Student: The target is a DUF309 domain-containing protein from Candidatus Marsarchaeota, with this sequence: MRVLALFKNHGKNPRDIPILKHTLDSLLKPEECKALVTNIRVSSRNIQIDVFGDAKAIECALVAIRKALGEPLEVRVIKKRKDEQIDEQELAKRVSSLIKEERFWEAHEELEDFWRKESGSKKLALQALILLCAAYVHLQKNDTEGFTRLATRALYTLESCSVSYVLGFDLDALKQKIANAIKRSEFSVSFG

The starting minibinder is: GNAENKLYISISLEVPKSKADETIELIIKNLPNPIELYEDEDNHIYQSGKFQVNIAPSGALSDDEVEIDVDIEEID

Predicted structure:
Amino acid sequence: MRVLALFKNHGKNPRDIPILKHTLDSLLKPEECKALVTNIRVSSRNIQIDVFGDAKAIECALVAIRKALGEPLEVRVIKKRKDEQIDEQELAKRVSSLIKEERFWEAHEELEDFWRKESGSKKLALQALILLCAAYVHLQKNDTEGFTRLATRALYTLESCSVSYVLGFDLDALKQKIANAIKRSEFSVSFG
Amino acid sequence: GNAENKLYISISLEVPKSKADETIELIIKNLPNPIELYEDEDNHIYQSGKFQVNIAPSGALSDDEVEIDVDIEEID
Repeated sequence: MRVLALFKNHGKNPRDIPILKHTLDSLLKPEECKALVTNIRVSSRNIQIDVFGDAKAIECALVAIRKALGEPLEVRVIKKRKDEQIDEQELAKRVSSLIKEERFWEAHEELEDFWRKESGSKKLALQALILLCAAYVHLQKNDTEGFTRLATRALYTLESCSVSYVLGFDLDALKQKIANAIKRSEFSVSFG
Repeated sequence: GNAENKLYISISLEVPKSKADETIELIIKNLPNPIELYEDEDNHIYQSGKFQVNIAPSGALSDDEVEIDVDIEEID
């Protein structure tokens, strides 16, 4: 079982991930939690962590992690999506909210099923959003080279689009914001 | 030990979608003395010596390509 646990960020940046990983593992070891902590992503708004194990092991880990990160803002079981009924307006609201909170991995996951069913210039626009979300996941894992590579690909994909909007995002405004983010390697950005 | 001196390596592989499973299997086969810590359809977590290795498809990049993340984390 895999859960996503979301925590307030009290001044950490992606560079701190090795320290944070070590701290969390040190908290799990004395409790003999048979859970694994990995996929640490640090945004300006939150710290996102995956916890793997059975339900008992994950509960053990979350109690122990509280000592370093406090109460989680959210804990969610990650399941393979099988519900394919996606209202586009509802998707746009969820994606916008996730991006505002810098939860780019979840935004990427929300976009994939909808993007696979699309075609033409709308599909290219959705692909650019997917690439951009993936780029920010890399940045949040302290991988600025991966960020630059994928954000650049997102920008070039948008330059091929003939549509002006997708899921409520103004694509001309987005191109400018992506170009600026690449230049500065910013780990937080406001879309829209 | 000081966590600032521990290795944390993140490798991303962009591969054809049809080669994703083969690539993951190849990486696991080449880990020195792997101990399975966790396995499901999307997550492959092993211990290899003093390293925890997480191998996961991180998502589609296009119709034809997926990204595979290999996160190598020094433990203890």

Tutor: All the structures and binding effects we discuss are computed predictions rather than measurements.

Student: In the first round, are p.Ser10Ile and p.Asp71Glu together predicted to render the binder less effective at binding the target?

Tutor: No, more effective, so this variant becomes the parent, the design we build on. In the binder's first strand, Ile10 rests against target Lys141, which serine only grazes. In the fifth strand, Glu71 keeps aspartate's salt bridge to that lysine. Isoleucine may suit the lysine's hydrocarbon stem, but neither mutation can be credited alone.

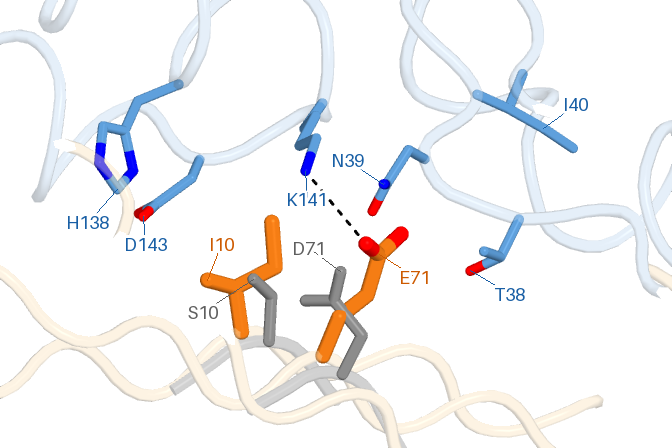
Mutations p.Ser10Ile and p.Asp71Glu near target Asn39, His138 and Lys141, with old side chains gray, new ones orange and target residues blue. The close-ups each come from a single predicted structure, whose polar contacts are dashed; the text follows the consensus of the predictions, so the two can differ.

Student: Is p.Gln52Tyr likely to make the binder stickier toward the target?

Tutor: No, likely less sticky, and the parent stays. Gln52, in the binder's fourth strand, hydrogen-bonds to target Lys21, whereas tyrosine merely brushes Lys21 and Asp25. Binder Glu73 also loses its hydrogen bond to target Thr38. The rigid ring seems a poor substitute for a flexible polar side chain.

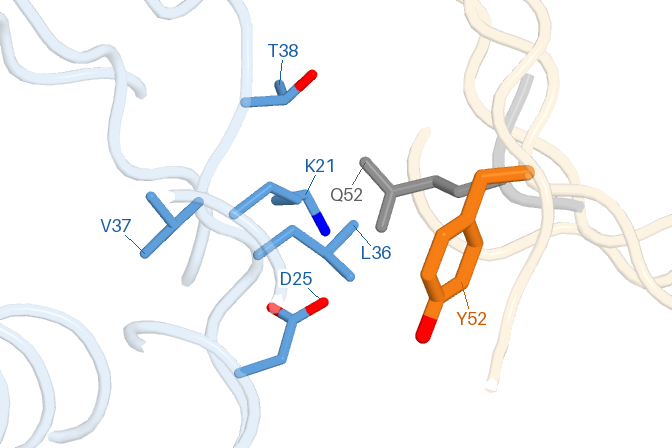
Mutation p.Gln52Tyr beside target Lys21 and Asp25.

Student: Relative to the parent, would p.Glu71Asn be expected to raise or lower binding?

Tutor: Lower it, most likely, so Glu71 stays. The shorter, neutral asparagine gives up the salt bridge to target Lys141 and scarcely reaches that lysine or Asn39. Leaving Lys141 without a good polar partner at this position may explain the drop.

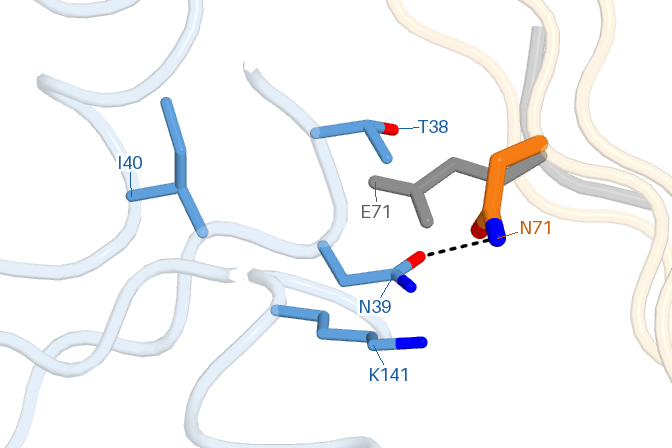
Mutation p.Glu71Asn near target Asn39 and Lys141.

Student: Does p.Ser12Trp make the modelled binding less effective?

Tutor: No, about equally effective, and it isn't kept. Serine, in the binder's first strand, has little contact in this parent. Tryptophan lies against target His138 and Lys141 and hydrogen-bonds to Asp143. However, binder Glu67 loses its salt bridge to target Arg149, and binder Gln52 its bond to target Lys21, so gains and losses may cancel.

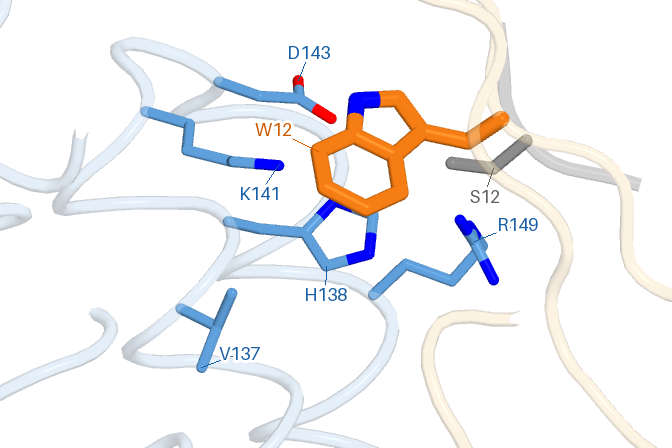
Mutation p.Ser12Trp among target His138, Lys141, Asp143 and Arg149.

Student: Is p.Gln52Glu likely to give a stickier binder?

Tutor: No, binding is likely unchanged, so Gln52 remains. Its hydrogen bond to target Lys21 becomes a salt bridge, while binder Glu73 lets go of target Thr38. Glutamine and glutamate share a shape and both engage the lysine, as tyrosine hardly does, which suggests that engagement matters more than charge.

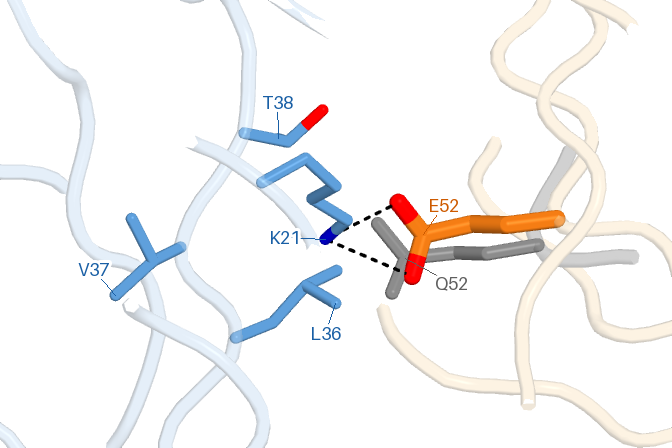
Mutation p.Gln52Glu beside target Lys21 and Thr38.

Student: Would p.Glu67Asn with p.Glu71Asn be expected to raise or lower binding?

Tutor: Neither; it would likely stay level, and the parent stands. These fifth-strand positions trade salt bridges for hydrogen bonds, Asn67 to target Arg149 and Asn71 to target Lys141. Binder Asp69 also gains a hydrogen bond to target His138. Those replacements might explain why the pair is tolerated when p.Glu71Asn alone is not.

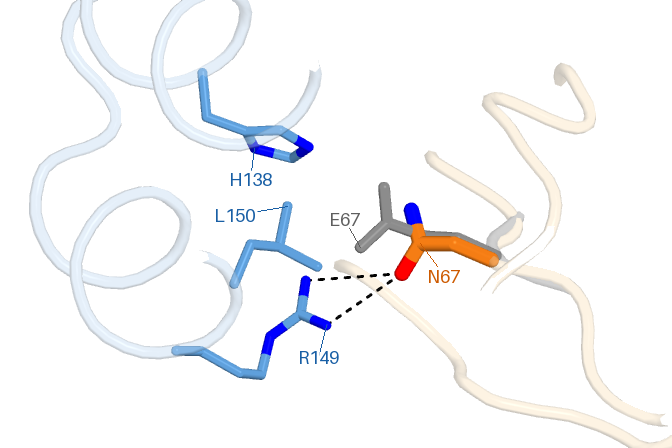
Mutation p.Glu67Asn near target His138, Arg149 and Leu150.

Student: Is p.Ala3Val predicted to leave the binder less effective?

Tutor: No, about as effective, so alanine stays. In the loop at the binder's N-terminus, either residue nestles against Ile19 and His22 of a target helix. Valine's extra carbons find no new partner, and binder Glu4 loses contact with target Ile19.

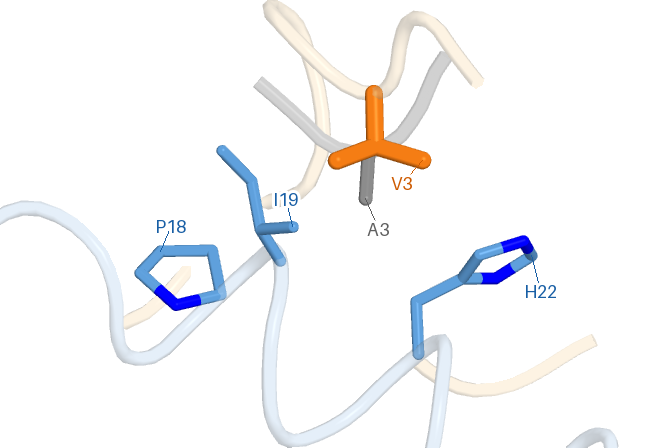
Mutation p.Ala3Val beside target Pro18, Ile19 and His22.

Student: Should we expect p.Ile10Tyr to make the binder stickier?

Tutor: No, likely much the same, and Ile10 is retained. Tyrosine extends the contact from target Lys141 to His138 and Asp143, but binder Tyr8 and Gln52 lose hydrogen bonds to the target. Either a branched or an aromatic side chain appears adequate against this lysine.

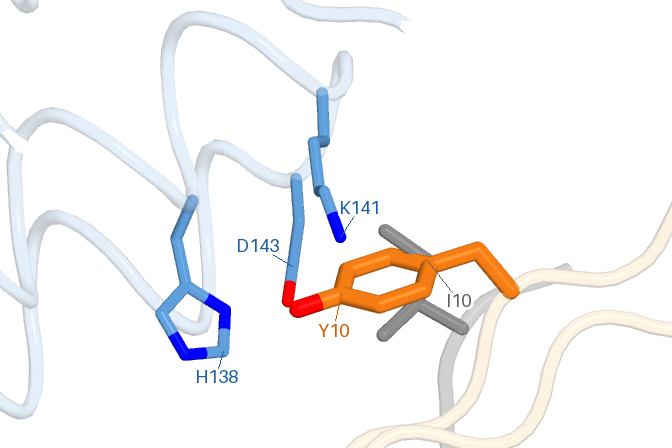
Mutation p.Ile10Tyr near target His138, Lys141 and Asp143.

Student: Which way would p.Glu41Gln be expected to move binding?

Tutor: Probably neither way, so the parent stays. Glu41, in a binder loop, forms a salt bridge with target Lys80, which neutral glutamine only skims. Charge pairs between loops often contribute little because water competes for them, and that may apply here.

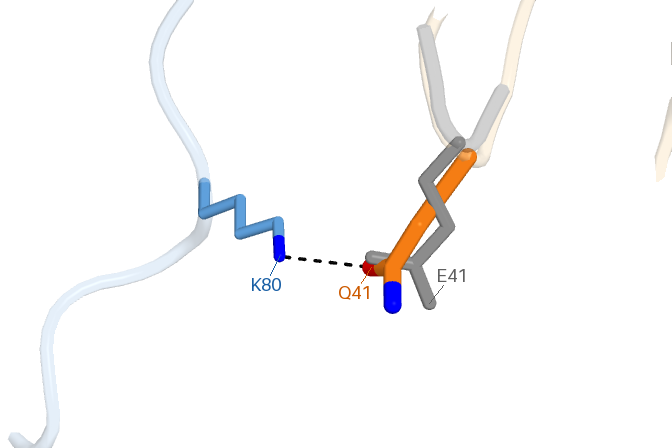
Mutation p.Glu41Gln beside target Lys80.

Student: Does p.Gly59Val render the binder less effective in the predictions?

Tutor: No, more effective, and it joins the parent. Glycine, in the binder's fourth strand, has no side chain and makes only glancing contact with target His108 and Glu112. Valine fits against His108 and Ala134 in the target's helices, and the backbone of binder Ser58 gains a hydrogen bond to that histidine. Valine plausibly fills unused space, and its branched shape also suits a strand.

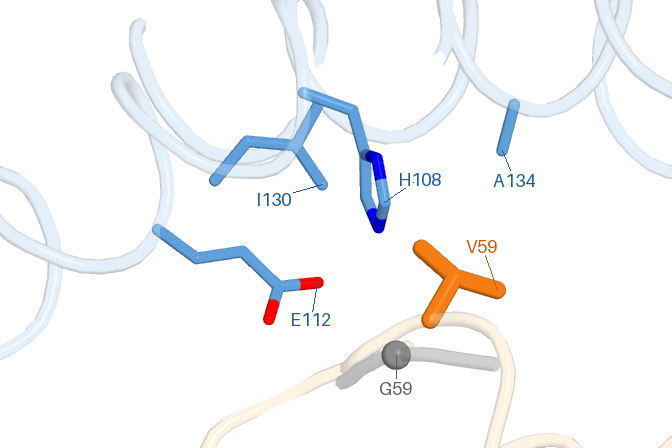
Mutation p.Gly59Val among target His108, Glu112, Ile130 and Ala134.

Student: Is p.Glu67Phe likely to make the binder stickier?

Tutor: No, likely unchanged, so Glu67 stays. Glutamate hydrogen-bonds to target His138 and pairs with the charge of Arg149. Phenylalanine instead lies against both and against target Leu150, so nonpolar contact apparently makes up for the lost polar bonds.

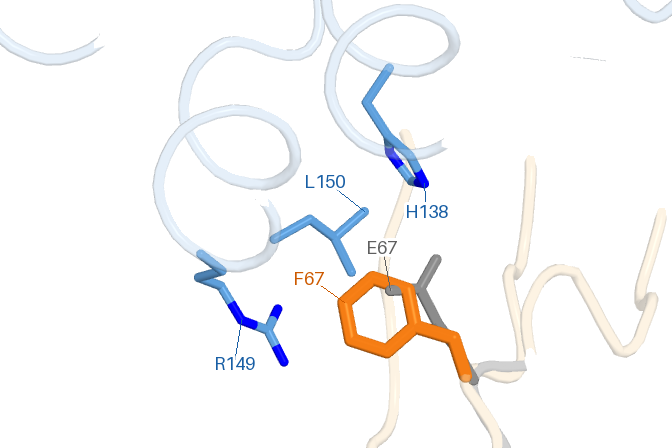
Mutation p.Glu67Phe near target His138, Arg149 and Leu150.

Student: Compared with the parent, would p.Lys6Tyr raise or lower predicted binding?

Tutor: Neither, and it is set aside. Lysine, in the binder's opening loop, leans on target His22. Tyrosine adds a hydrogen bond there and reaches target Pro18 and Ile19. Meanwhile binder Ser58 loses its bond to target His108, and binder Val59 its contact with target Ala134, possibly offsetting the gain.

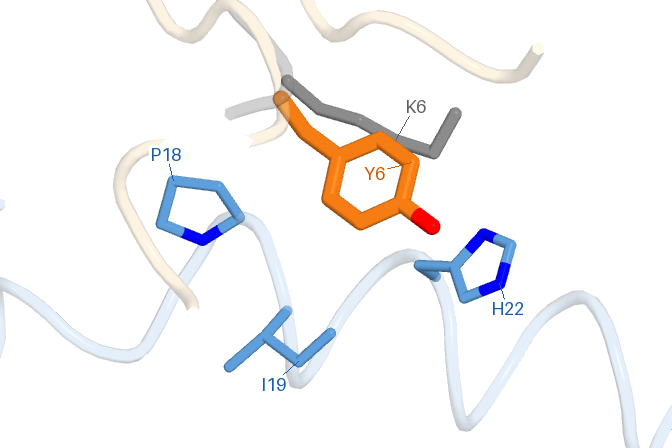
Mutation p.Lys6Tyr beside target Pro18, Ile19 and His22.

Student: Is p.Ser62Asp computed to make binding less effective?

Tutor: No, about equally effective, so serine remains. This binder loop position goes from faint contact with target Trp115, Gln127 and Arg153 to a salt bridge with Arg153. Binder Glu14 and Glu65 already pair with that arginine, so further negative charge may be redundant.

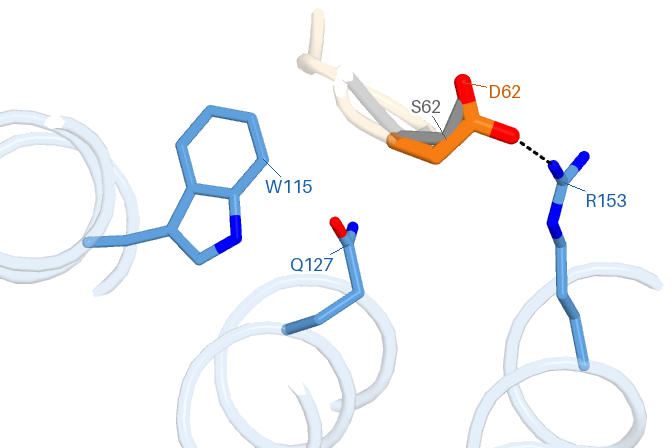
Mutation p.Ser62Asp near target Trp115, Gln127 and Arg153.

Student: Are p.Glu67Leu and p.Glu73Phe together likely to make the binder stickier?

Tutor: No, likely about the same, and neither is carried forward. In the binder's fifth strand, Leu67 exchanges polar bonds to target His138 and Arg149 for contact with Leu150. Binder Phe73 loses the hydrogen bond to target Thr38, stays against Lys21 and reaches Ile17. It looks like an even trade of polar for greasy contact, though the separate effects are unknown.

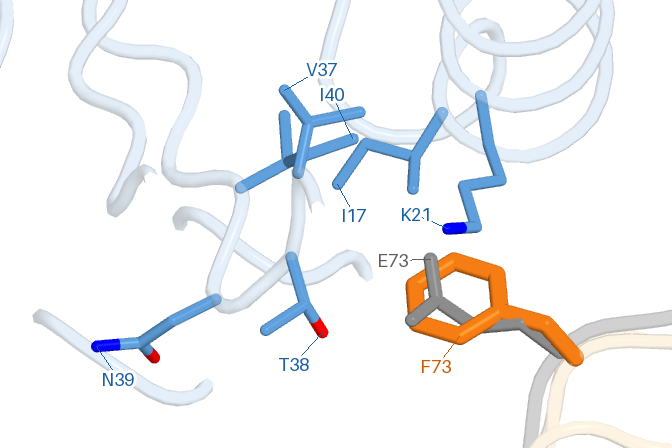
Mutation p.Glu73Phe near target Ile17, Lys21 and Thr38.

Student: Would p.Leu61Met be expected to strengthen or weaken binding?

Tutor: Neither, most likely, so leucine stays. With either residue, this binder loop hydrogen-bonds through its backbone to target Gln127 and touches Arg153. Methionine also reaches target Leu131 and Leu150; the contacts don't explain why that brings no benefit.

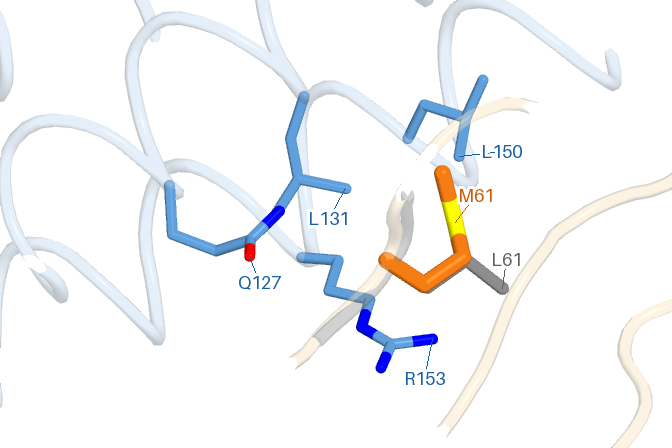
Mutation p.Leu61Met among target Gln127, Leu131, Leu150 and Arg153.

Student: Is p.Glu73Gln predicted to render the binder less effective?

Tutor: No, about as effective, and the parent stands. Glutamine still rests on target Lys21 but drops the hydrogen bond to target Thr38, which binder Asn54 picks up. A charge at position 73 seems dispensable.

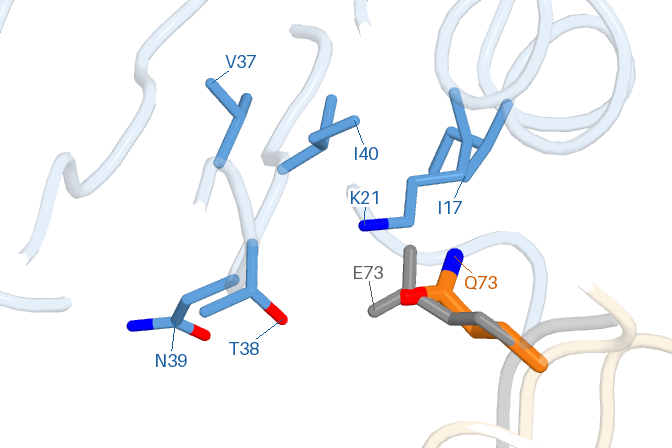
Mutation p.Glu73Gln beside target Lys21 and Thr38.

Student: Which design comes out best overall?

Tutor: The one carrying p.Ser10Ile, p.Gly59Val and p.Asp71Glu. It is predicted to bind far better than the start, with a confidently modelled interface: GNAENKLYIIISLEVPKSKADETIELIIKNLPNPIELYEDEDNHIYQSGKFQVNIAPSVALSDDEVEIDVEIEEID

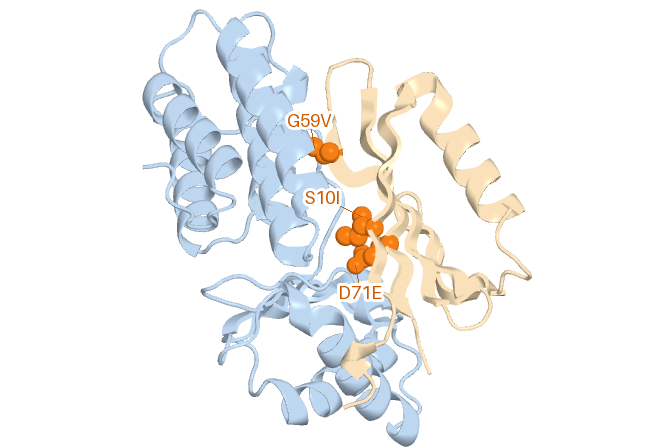
The whole final complex, with the target pale blue, the binder pale orange and side chains that differ from the start as orange spheres.

Student: So what does this target want from a binder?

Tutor: The predictions favor a compact nonpolar side chain at binder position 59, against target His108 and Ala134; valine there is the only gain traced to a single mutation. Around target Lys141, they favor Ile10 together with Glu71, with tyrosine also tolerated at 10. At binder position 52, they favor glutamine or glutamate to engage target Lys21.

The best model also sets binder Leu37, Tyr38 and Ile45 on the hydrophobic patch of target Leu36 and Phe52, binder Ala60 against target Trp115, and binder Glu14, Asp63 and Glu65 opposite positive target residues, although no round tests those positions. Binder positions 67 and 73 accept polar or nonpolar residues in the combinations tried.

The predictions argue against tyrosine at 52, asparagine at 71 on its own, and leaving glycine at 59. Extra bulk at 3, 6 or 12, or extra charge at 62, brings no expected gain, so judge each new contact alongside whatever the rest of the interface loses.